Refining a nanobody against CutA

The starting design is a 118-residue nanobody modelled against a mostly helical patch of the divalent-cation tolerance protein CutA from Campylobacterota.

Target: MKVSDYCTITTTTDNQENVELITQTLLQKELAACVQTSSIESSYRWRGKIITSKEIRLDIKTKVSLFDEVKEAIEALHTYDVPEILMIKIDAASHNYLHWIDDETVKPHYTETVTDALLQKL

Starting nanobody: EVQLVESGGGLVQAGGSLRLSCAASGSITDILAQRWYRQAPGKQRELVASIVINGNIKYVDSVKGRFTISRDNAENTLYLQMNSLKPEDTAVYYCWDAIWNDGITKYWGQGTQVTVSS

Structure prediction before any mutation:
């Protein structure tokens, strides 16, 4: 196992129902091992003014190989038109924690058949 | 393709009860979440109640203790039992499903009218 195969994915929402929907979808479909939430305040420029709003940050512990599936699920379920979806690869972590992420998430469909078929054309 | 059809709306006096149904038809692998929304004339559509795939249920404060959301997974039917109805509950009620097939798609029903008279 390589530590760089694991990541945290972040998204934010102002809607508790959306937090629950995203969280339960990712866990039930084994696209994430854990979803952690925190209450945050976001400050940003909007129509020429700086505003502050309350949001909930989701920190999603998973594998890099699942980023596209997690991203697509968040996009389909999110209430924002352009939600935050950022991946941060892990530089260092305890071995047992990474092993647990593997145990709690779906394996990618690695088959030699698709790759071998493409290589056979070469 | 999935279709949602609501039924059970109508006219009822204050203090009365109605039970709304939302039948889902078509090929369904998993239902990720189901919700009831309502929209009164001139107002924004608002969430009333939700069930998420793990069974967790939430209600808007104004209906807690009066409304009950439930589902029949064998029949792919969502229910809203509405008791102690008030004139403020008058609205078009919509069901909403987030469905996992090959990808995630959100579906809306066409709505059913609920009218609560004084």
């Amino acid at each position: 196992m390589k530590v760089s195969d694991y990541c945290t994915i972040t998204t934010t929402t102002d809607n508790q129902e959306n937090v629950e929907l995203i969280t339960q979808t990712l866990l039930q479909k084994e696209l994430a091992a854990c979803v952690q939430t925190s209450s945050i305040e976001s400050s940003y420029r909007w129509r020429g003014k700086i505003i502050t709003s309350k949001e909930i940050r989701l920190d999603i512990k998973t594998k890099v190989s699942l980023f596209d599936e997690v991203k697509e699920a968040i996009e389909a379920l999110h209430t924002y038109d352009v939600p935050e979806i950022l991946m941060i690869k892990i530089d260092a972590a305890s071995h047992n924690y990474l092993h647990w992420i593997d145990d709690e998430t779906v394996k990618p469909h690695y088959t030699e058949t698709v790759t071998d078929a493409l290589l056979q054309k070469l | 393709e999935v279709q949602l059809v609501e039924s059970g709306g109508g006219l009822v006096q204050a203090g009365g009860s109605l039970r709304l149904s939302c039948a889902a038809s078509g090929s369904i692998t998993d239902i990720l979440a189901q919700r009831w929304y309502r929209q009164a004339p001139g107002k924004q559509r608002e969430l009333v109640a939700s069930i998420v795939i793990n069974g967790n249920i939430k209600y808007v404060d104004s209906v807690k203790g009066r409304f009950t959301i439930s589902r029949d997974n064998a029949e792919n039917t969502l229910y809203l039992q509405m008791n102690s109805l008030k004139p403020e509950d008058t609205a078009v009620y919509y069901c909403w499903d987030a469905i996992w097939n090959d990808g995630i798609t959100k579906y809306w029903g066409q709505g059913t009218q609920v009218t609560v008279s004084s």

Residues are numbered sequentially along each chain, not by an antibody scheme. All structures and outcomes here come from computational prediction and evaluation of the interface, not from measurement.

In CDR1, Asp30 forms a salt bridge with the target's Lys29, while Leu32 and Ala33 lie against its Thr25 and Leu21. CDR2 faces the target's Glu20 and Gln24, and framework Leu47 meets its Glu17. In CDR3, Trp100 rests on the target's Lys29, and Ile104 covers its Ala73, Ala76 and Leu77. Each step mutates the nanobody and is compared with the template, the best design so far.

The first step, N54W with I104L, ranks far worse. The binder's Asn54 hydrogen-bonds to the target's Gln24, a role bulky tryptophan may not fill, and leucine reshapes the CDR3 contact with Ala73, Ala76 and Leu77. The variant has no reliable pose, so neither idea can be checked.

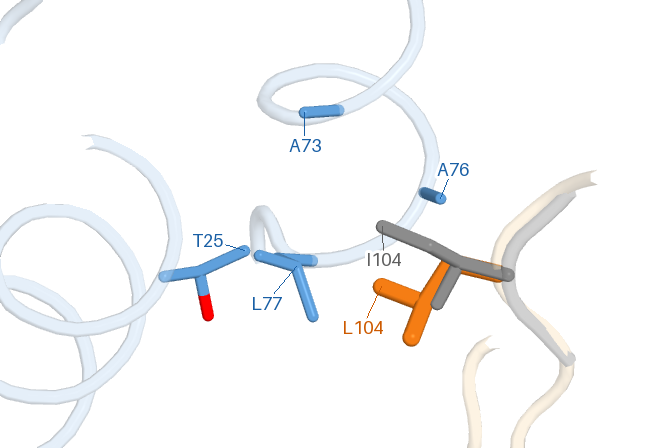
I104L overlaid on the earlier pose near Ala73, Ala76 and Leu77, with the old side chain gray, the new one orange and target residues blue. Here and below, any dashes link polar atoms that lie close in one sampled model; only those that persist from model to model count as bonds in the text.

L32F with N54S is predicted to bind much more weakly. Phenylalanine puts a ring where leucine meets the target's Thr25, and serine may be too short to reach Gln24. The model cannot place this variant with confidence.

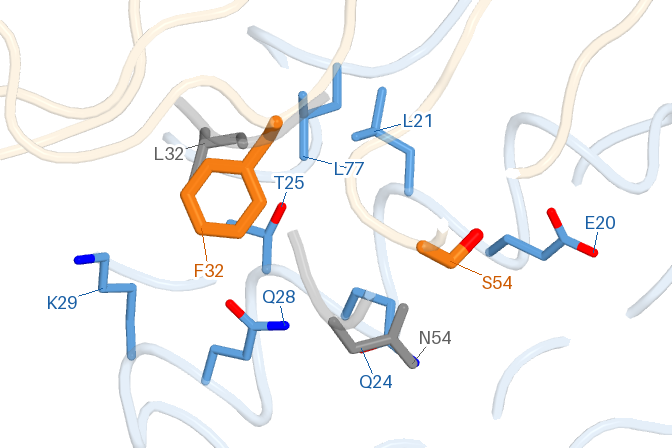
L32F and N54S with target residues including Gln24 and Thr25.

Next, D30R and S50K come out far behind in the prediction. Arginine replaces the acidic partner of the target's Lys29 with a like charge, which probably repels it. Lysine in CDR2 might suit the target's Glu17, which Ser50 only grazes, but no dependable pose emerges.

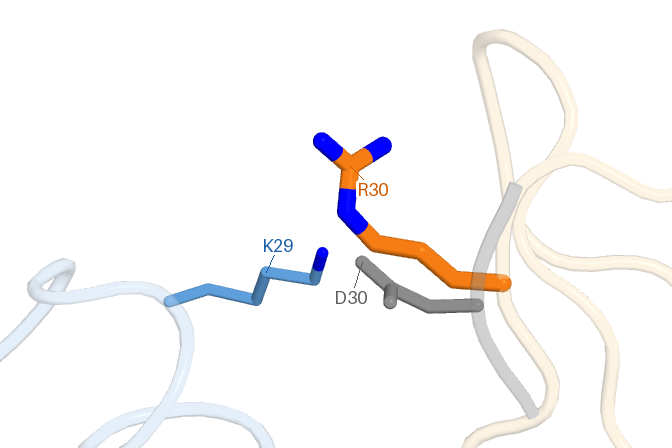
D30R overlaid on the earlier pose beside the target's Lys29.

Combining R35N with N54H gives what is expected to be a much weaker binder. Arg35 of CDR1 only brushes the target's Glu17 and Leu21, though losing its charge near an acid could matter. Histidine replaces the amide bonded to Gln24. The placement is too uncertain to say more.

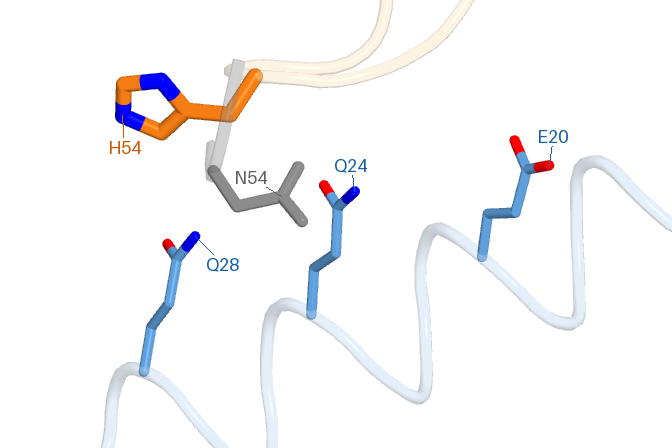
N54H with the target's Glu20, Gln24 and Gln28.

L32V and A33T together rank far worse. Both put a branch next to the CDR1 backbone, possibly spoiling the fit against the target's Thr25 and Leu21, although there is no trustworthy pose to confirm it.

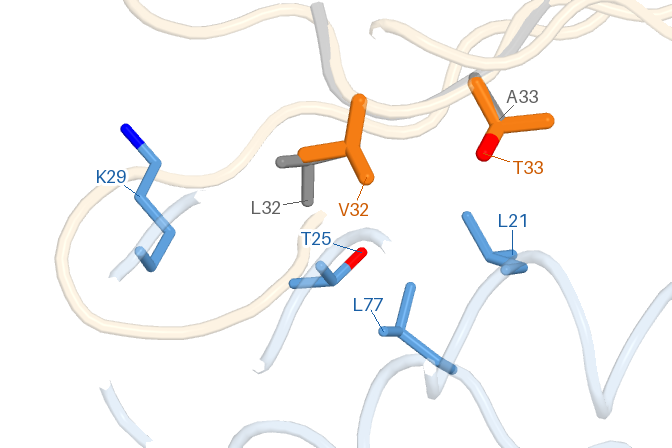
L32V and A33T overlaid on the earlier pose near the target's Leu21 and Thr25.

With V52S and K58H, both in CDR2, the nanobody is predicted to bind much more tightly. Valine lay against the target's Glu20 and Gln24, whereas serine sits against Glu17 and Leu21. Lysine's salt bridge to Glu20 gives way to histidine resting on Asn15 and Glu17.

The binder shifts as well. Its Leu32 moves from the target's Thr25 to Leu77, its Leu47 moves from Glu17 to Thr79, and its Arg35 gains a hydrogen bond to the Leu77 backbone. The new seating seems to outweigh the lost salt bridge, though neither mutation can be credited alone. This variant becomes the template.

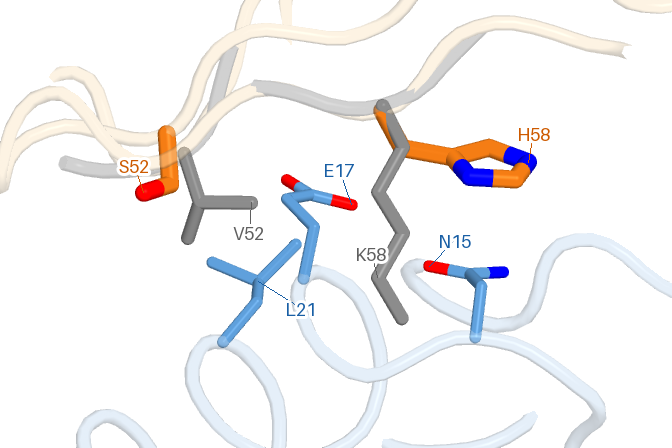
V52S and K58H near the target's Asn15, Glu17 and Leu21, with the old binder overlaid on the new pose.

On this template, L32Q with N54L comes out far behind in the prediction. Glutamine brings a polar amide to the target's hydrophobic Leu77, a plausible mismatch. Asn54 now hardly reaches Gln24, so its contacts say little about the effect of leucine. No credible pose is found.

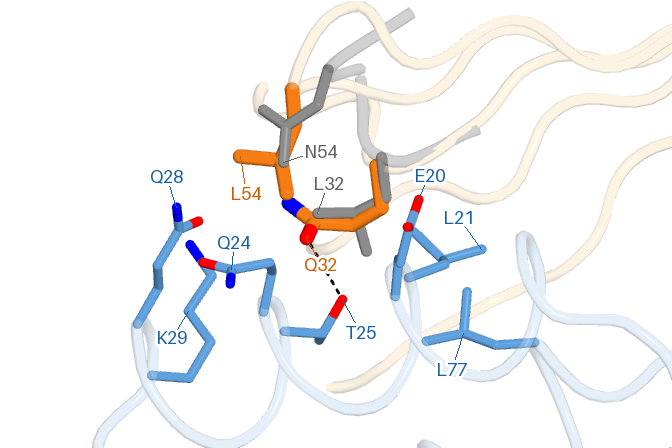
L32Q and N54L with target residues including Gln24 and Leu77.

R35K with S50D is predicted to bind more weakly. Lysine loses arginine's hydrogen bond to the target's Leu77 backbone and only skims Glu75, Ala76 and His78. The binder's Ser50 was hydrogen-bonded to Glu17, but aspartate holds no steady contact, perhaps because the acids repel. The pose shifts, costing the binder's Ala33 its contact with Leu21.

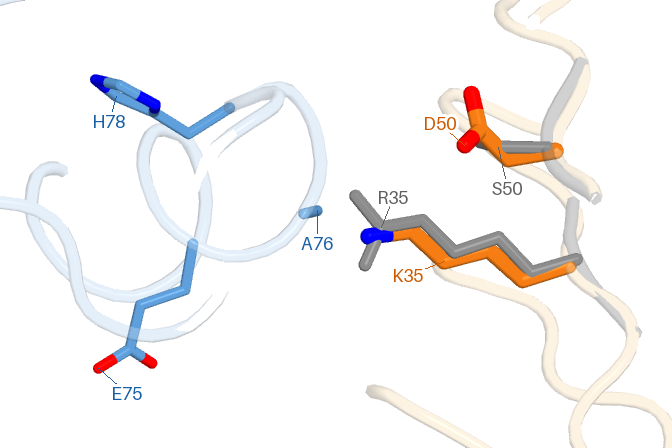
R35K and S50D with the target's Glu75, Ala76 and His78, the old binder overlaid on the new pose.

The pair S50Y and H58E ranks far worse. Tyrosine may be too large for serine's place beside the target's Glu17, and glutamate brings a negative charge toward that same acid. Both explanations are tentative, since the pose is unreliable.

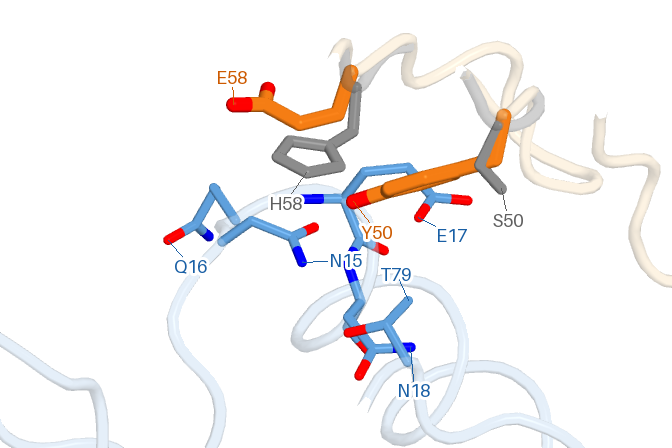
H58E and S50Y overlaid on the earlier pose near the target's Asn15 and Glu17.

N54H with W100Y is expected to be a weaker binder. Histidine gains a hydrogen bond to the target's Glu20, while tyrosine lies on Gln28 instead of tryptophan's partner, Lys29. As the binder shifts, its Arg35 pairs with Glu17, but its Asp30 loses the salt bridge to Lys29 and its Leu32 leaves Leu77. The new polar contacts apparently do not repay the losses.

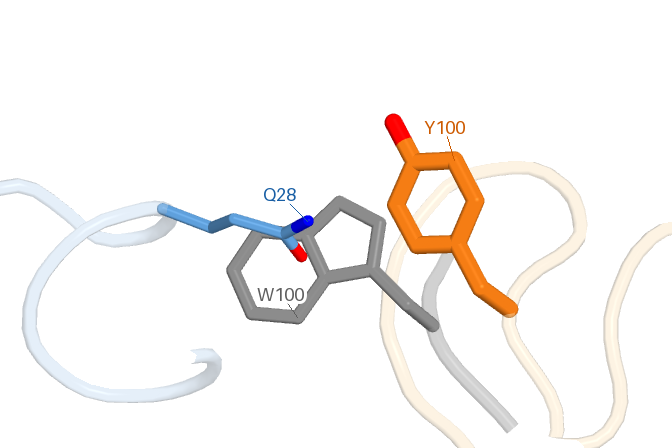
W100Y beside the target's Gln28, with the old binder overlaid on the new pose.

For L32I with A33N, the prediction is much weaker binding. Isoleucine keeps the hydrophobic character facing the target's Leu77 but changes its shape, and asparagine is larger and more polar than the alanine against Leu21. Either could disturb the fit, and the model settles on no clear pose.

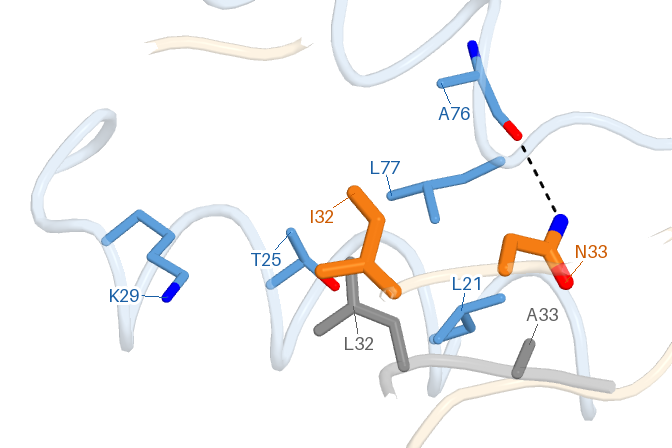
L32I and A33N with target residues including Leu21 and Leu77.

N56S and H58K come out behind in the prediction. In CDR2, Asn56 lies on the target's Glu17 and hydrogen-bonds to Glu20, while serine bonds to Glu17 instead. Lysine leaves histidine's site on Asn15 and Glu17 for the Thr79 backbone. The pose moves, and CDR1 trades its contacts with Leu21 and Leu77 for others around Glu75 and Ala76, seemingly a poor exchange.

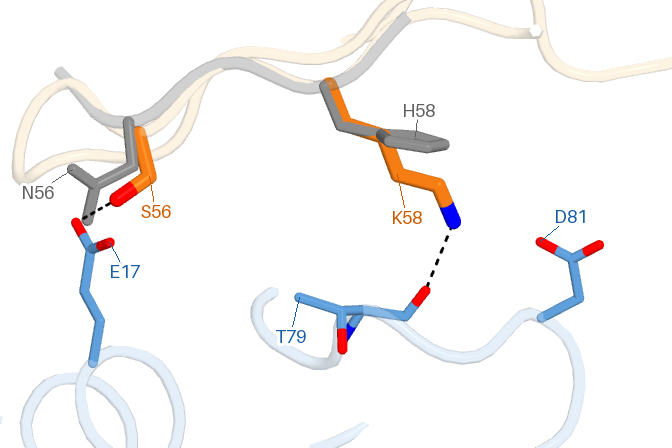
H58K and N56S near the target's Glu17, Thr79 and Asp81, with the old binder overlaid on the new pose.

The step L32R with A33S ranks worse. Arginine gives up leucine's contact with the target's Leu77 to hydrogen-bond with Gln24. Serine stays on Leu21, as alanine did, and adds a bond to Glu17. In the shifted pose, the binder's Asp30 loses its salt bridge to Lys29 and its Ser50 and His58 lose interactions with Glu17, which may cancel those gains.

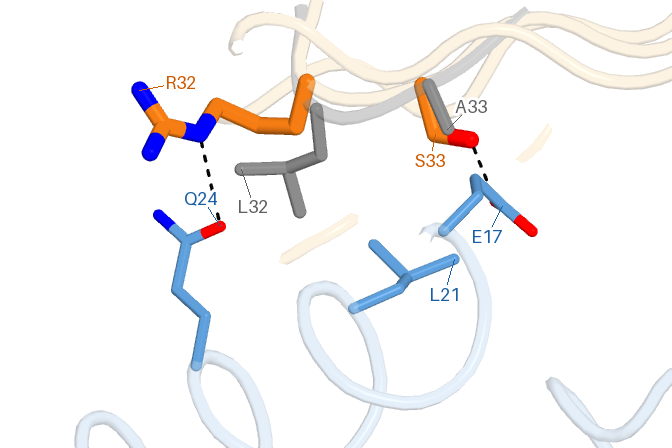
L32R and A33S near the target's Glu17, Leu21 and Gln24, with the old binder overlaid on the new pose.

I51L with I104V is predicted to bind more tightly. Position 51 in CDR2 scarcely meets the target's Glu17 with either side chain, and valine covers Ala73, Ala76 and Leu77 just as isoleucine did. These contacts do not explain the gain. The mutations may let the loops settle, since the binder's Ser52 adds a hydrogen bond to Glu17 and its Trp100 reaches Thr25. Both are carried into the new template.

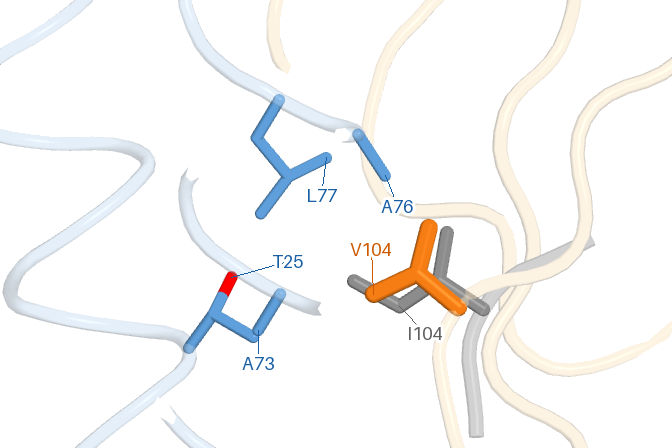
I104V with the target's Thr25, Ala73, Ala76 and Leu77.

N56A with H58K comes out far behind in the prediction. Alanine cannot make asparagine's hydrogen bond to the target's Glu20 and keeps only a faint touch on Glu17. Lysine again turns to the Thr79 backbone, and the binder shifts, taking its Leu32 and Arg35 off Leu77. This echoes the earlier return to lysine, but position 56 changes both times, so the cause remains unresolved.

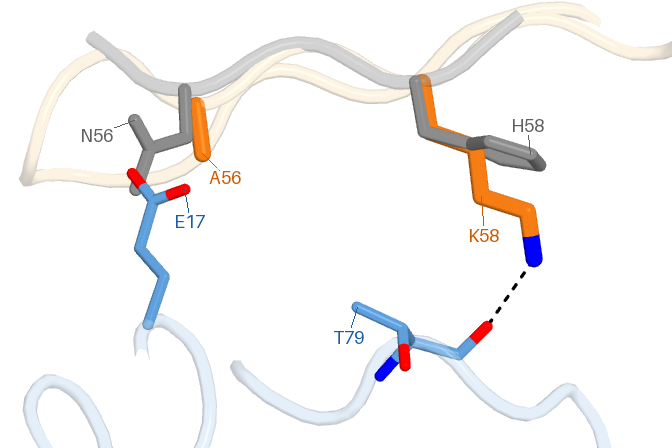
H58K and N56A near the target's Glu17 and Thr79, with the old binder overlaid on the new pose.

L51H with W100D is expected to be a weaker binder. Histidine, like leucine, only grazes the target's Glu17. Aspartate replaces tryptophan's broad contact across Thr25, Lys29 and Leu31 with a salt bridge to Lys29, while the binder's Asp30 loses its own. A large packing surface seems to be spent merely to relocate a charge pair.

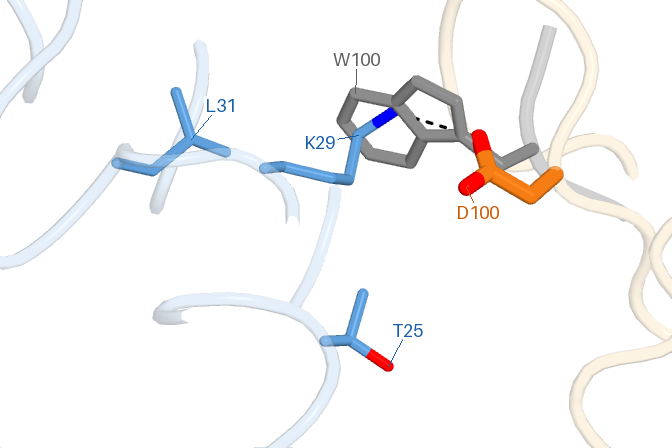
W100D with the target's Thr25, Lys29 and Leu31.

The best design overall carries I51L, V52S, K58H and I104V. It ranks far better than the start, and its interface is predicted with confidence.

Final nanobody: EVQLVESGGGLVQAGGSLRLSCAASGSITDILAQRWYRQAPGKQRELVASLSINGNIHYVDSVKGRFTISRDNAENTLYLQMNSLKPEDTAVYYCWDAIWNDGVTKYWGQGTQVTVSS

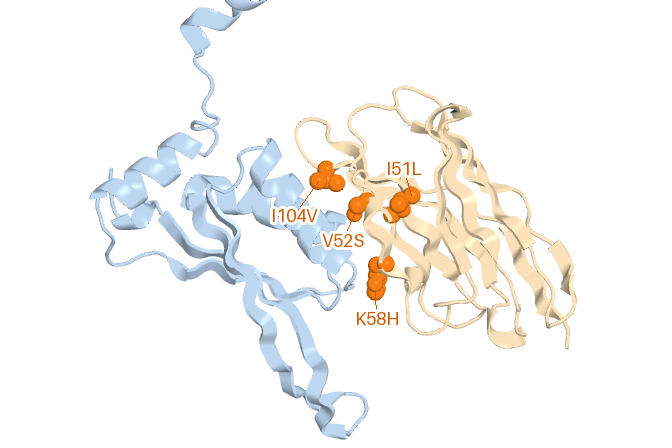
The final complex, with the target pale blue, the binder pale orange and side chains that differ from the start as orange spheres.

Because mutations come in pairs, single-position preferences are inferences. Around the target's Asn15, Glu17 and Glu20, the predictions favor neutral polar side chains: the binder's Ser50, Ser52, Asn56 and His58. On the hydrophobic surface they favor Leu32 against Thr25 and Leu77, a small Ala33 against Leu21, and a compact Val104 over Ala73, Ala76 and Leu77. The binder's Arg35 supplies hydrogen bonds to the backbone of Leu77 and His78, and the target's Lys29 is best served by an acid at position 30 alongside the broad ring of Trp100.

The predictions argue against acids facing Glu17, a positive charge facing Lys29, and polar replacements for the binder's hydrophobic contacts. Every variant altering binder position 32, 33 or 54 falls behind, and added hydrogen bonds tend not to help when they come at the cost of the overall fit.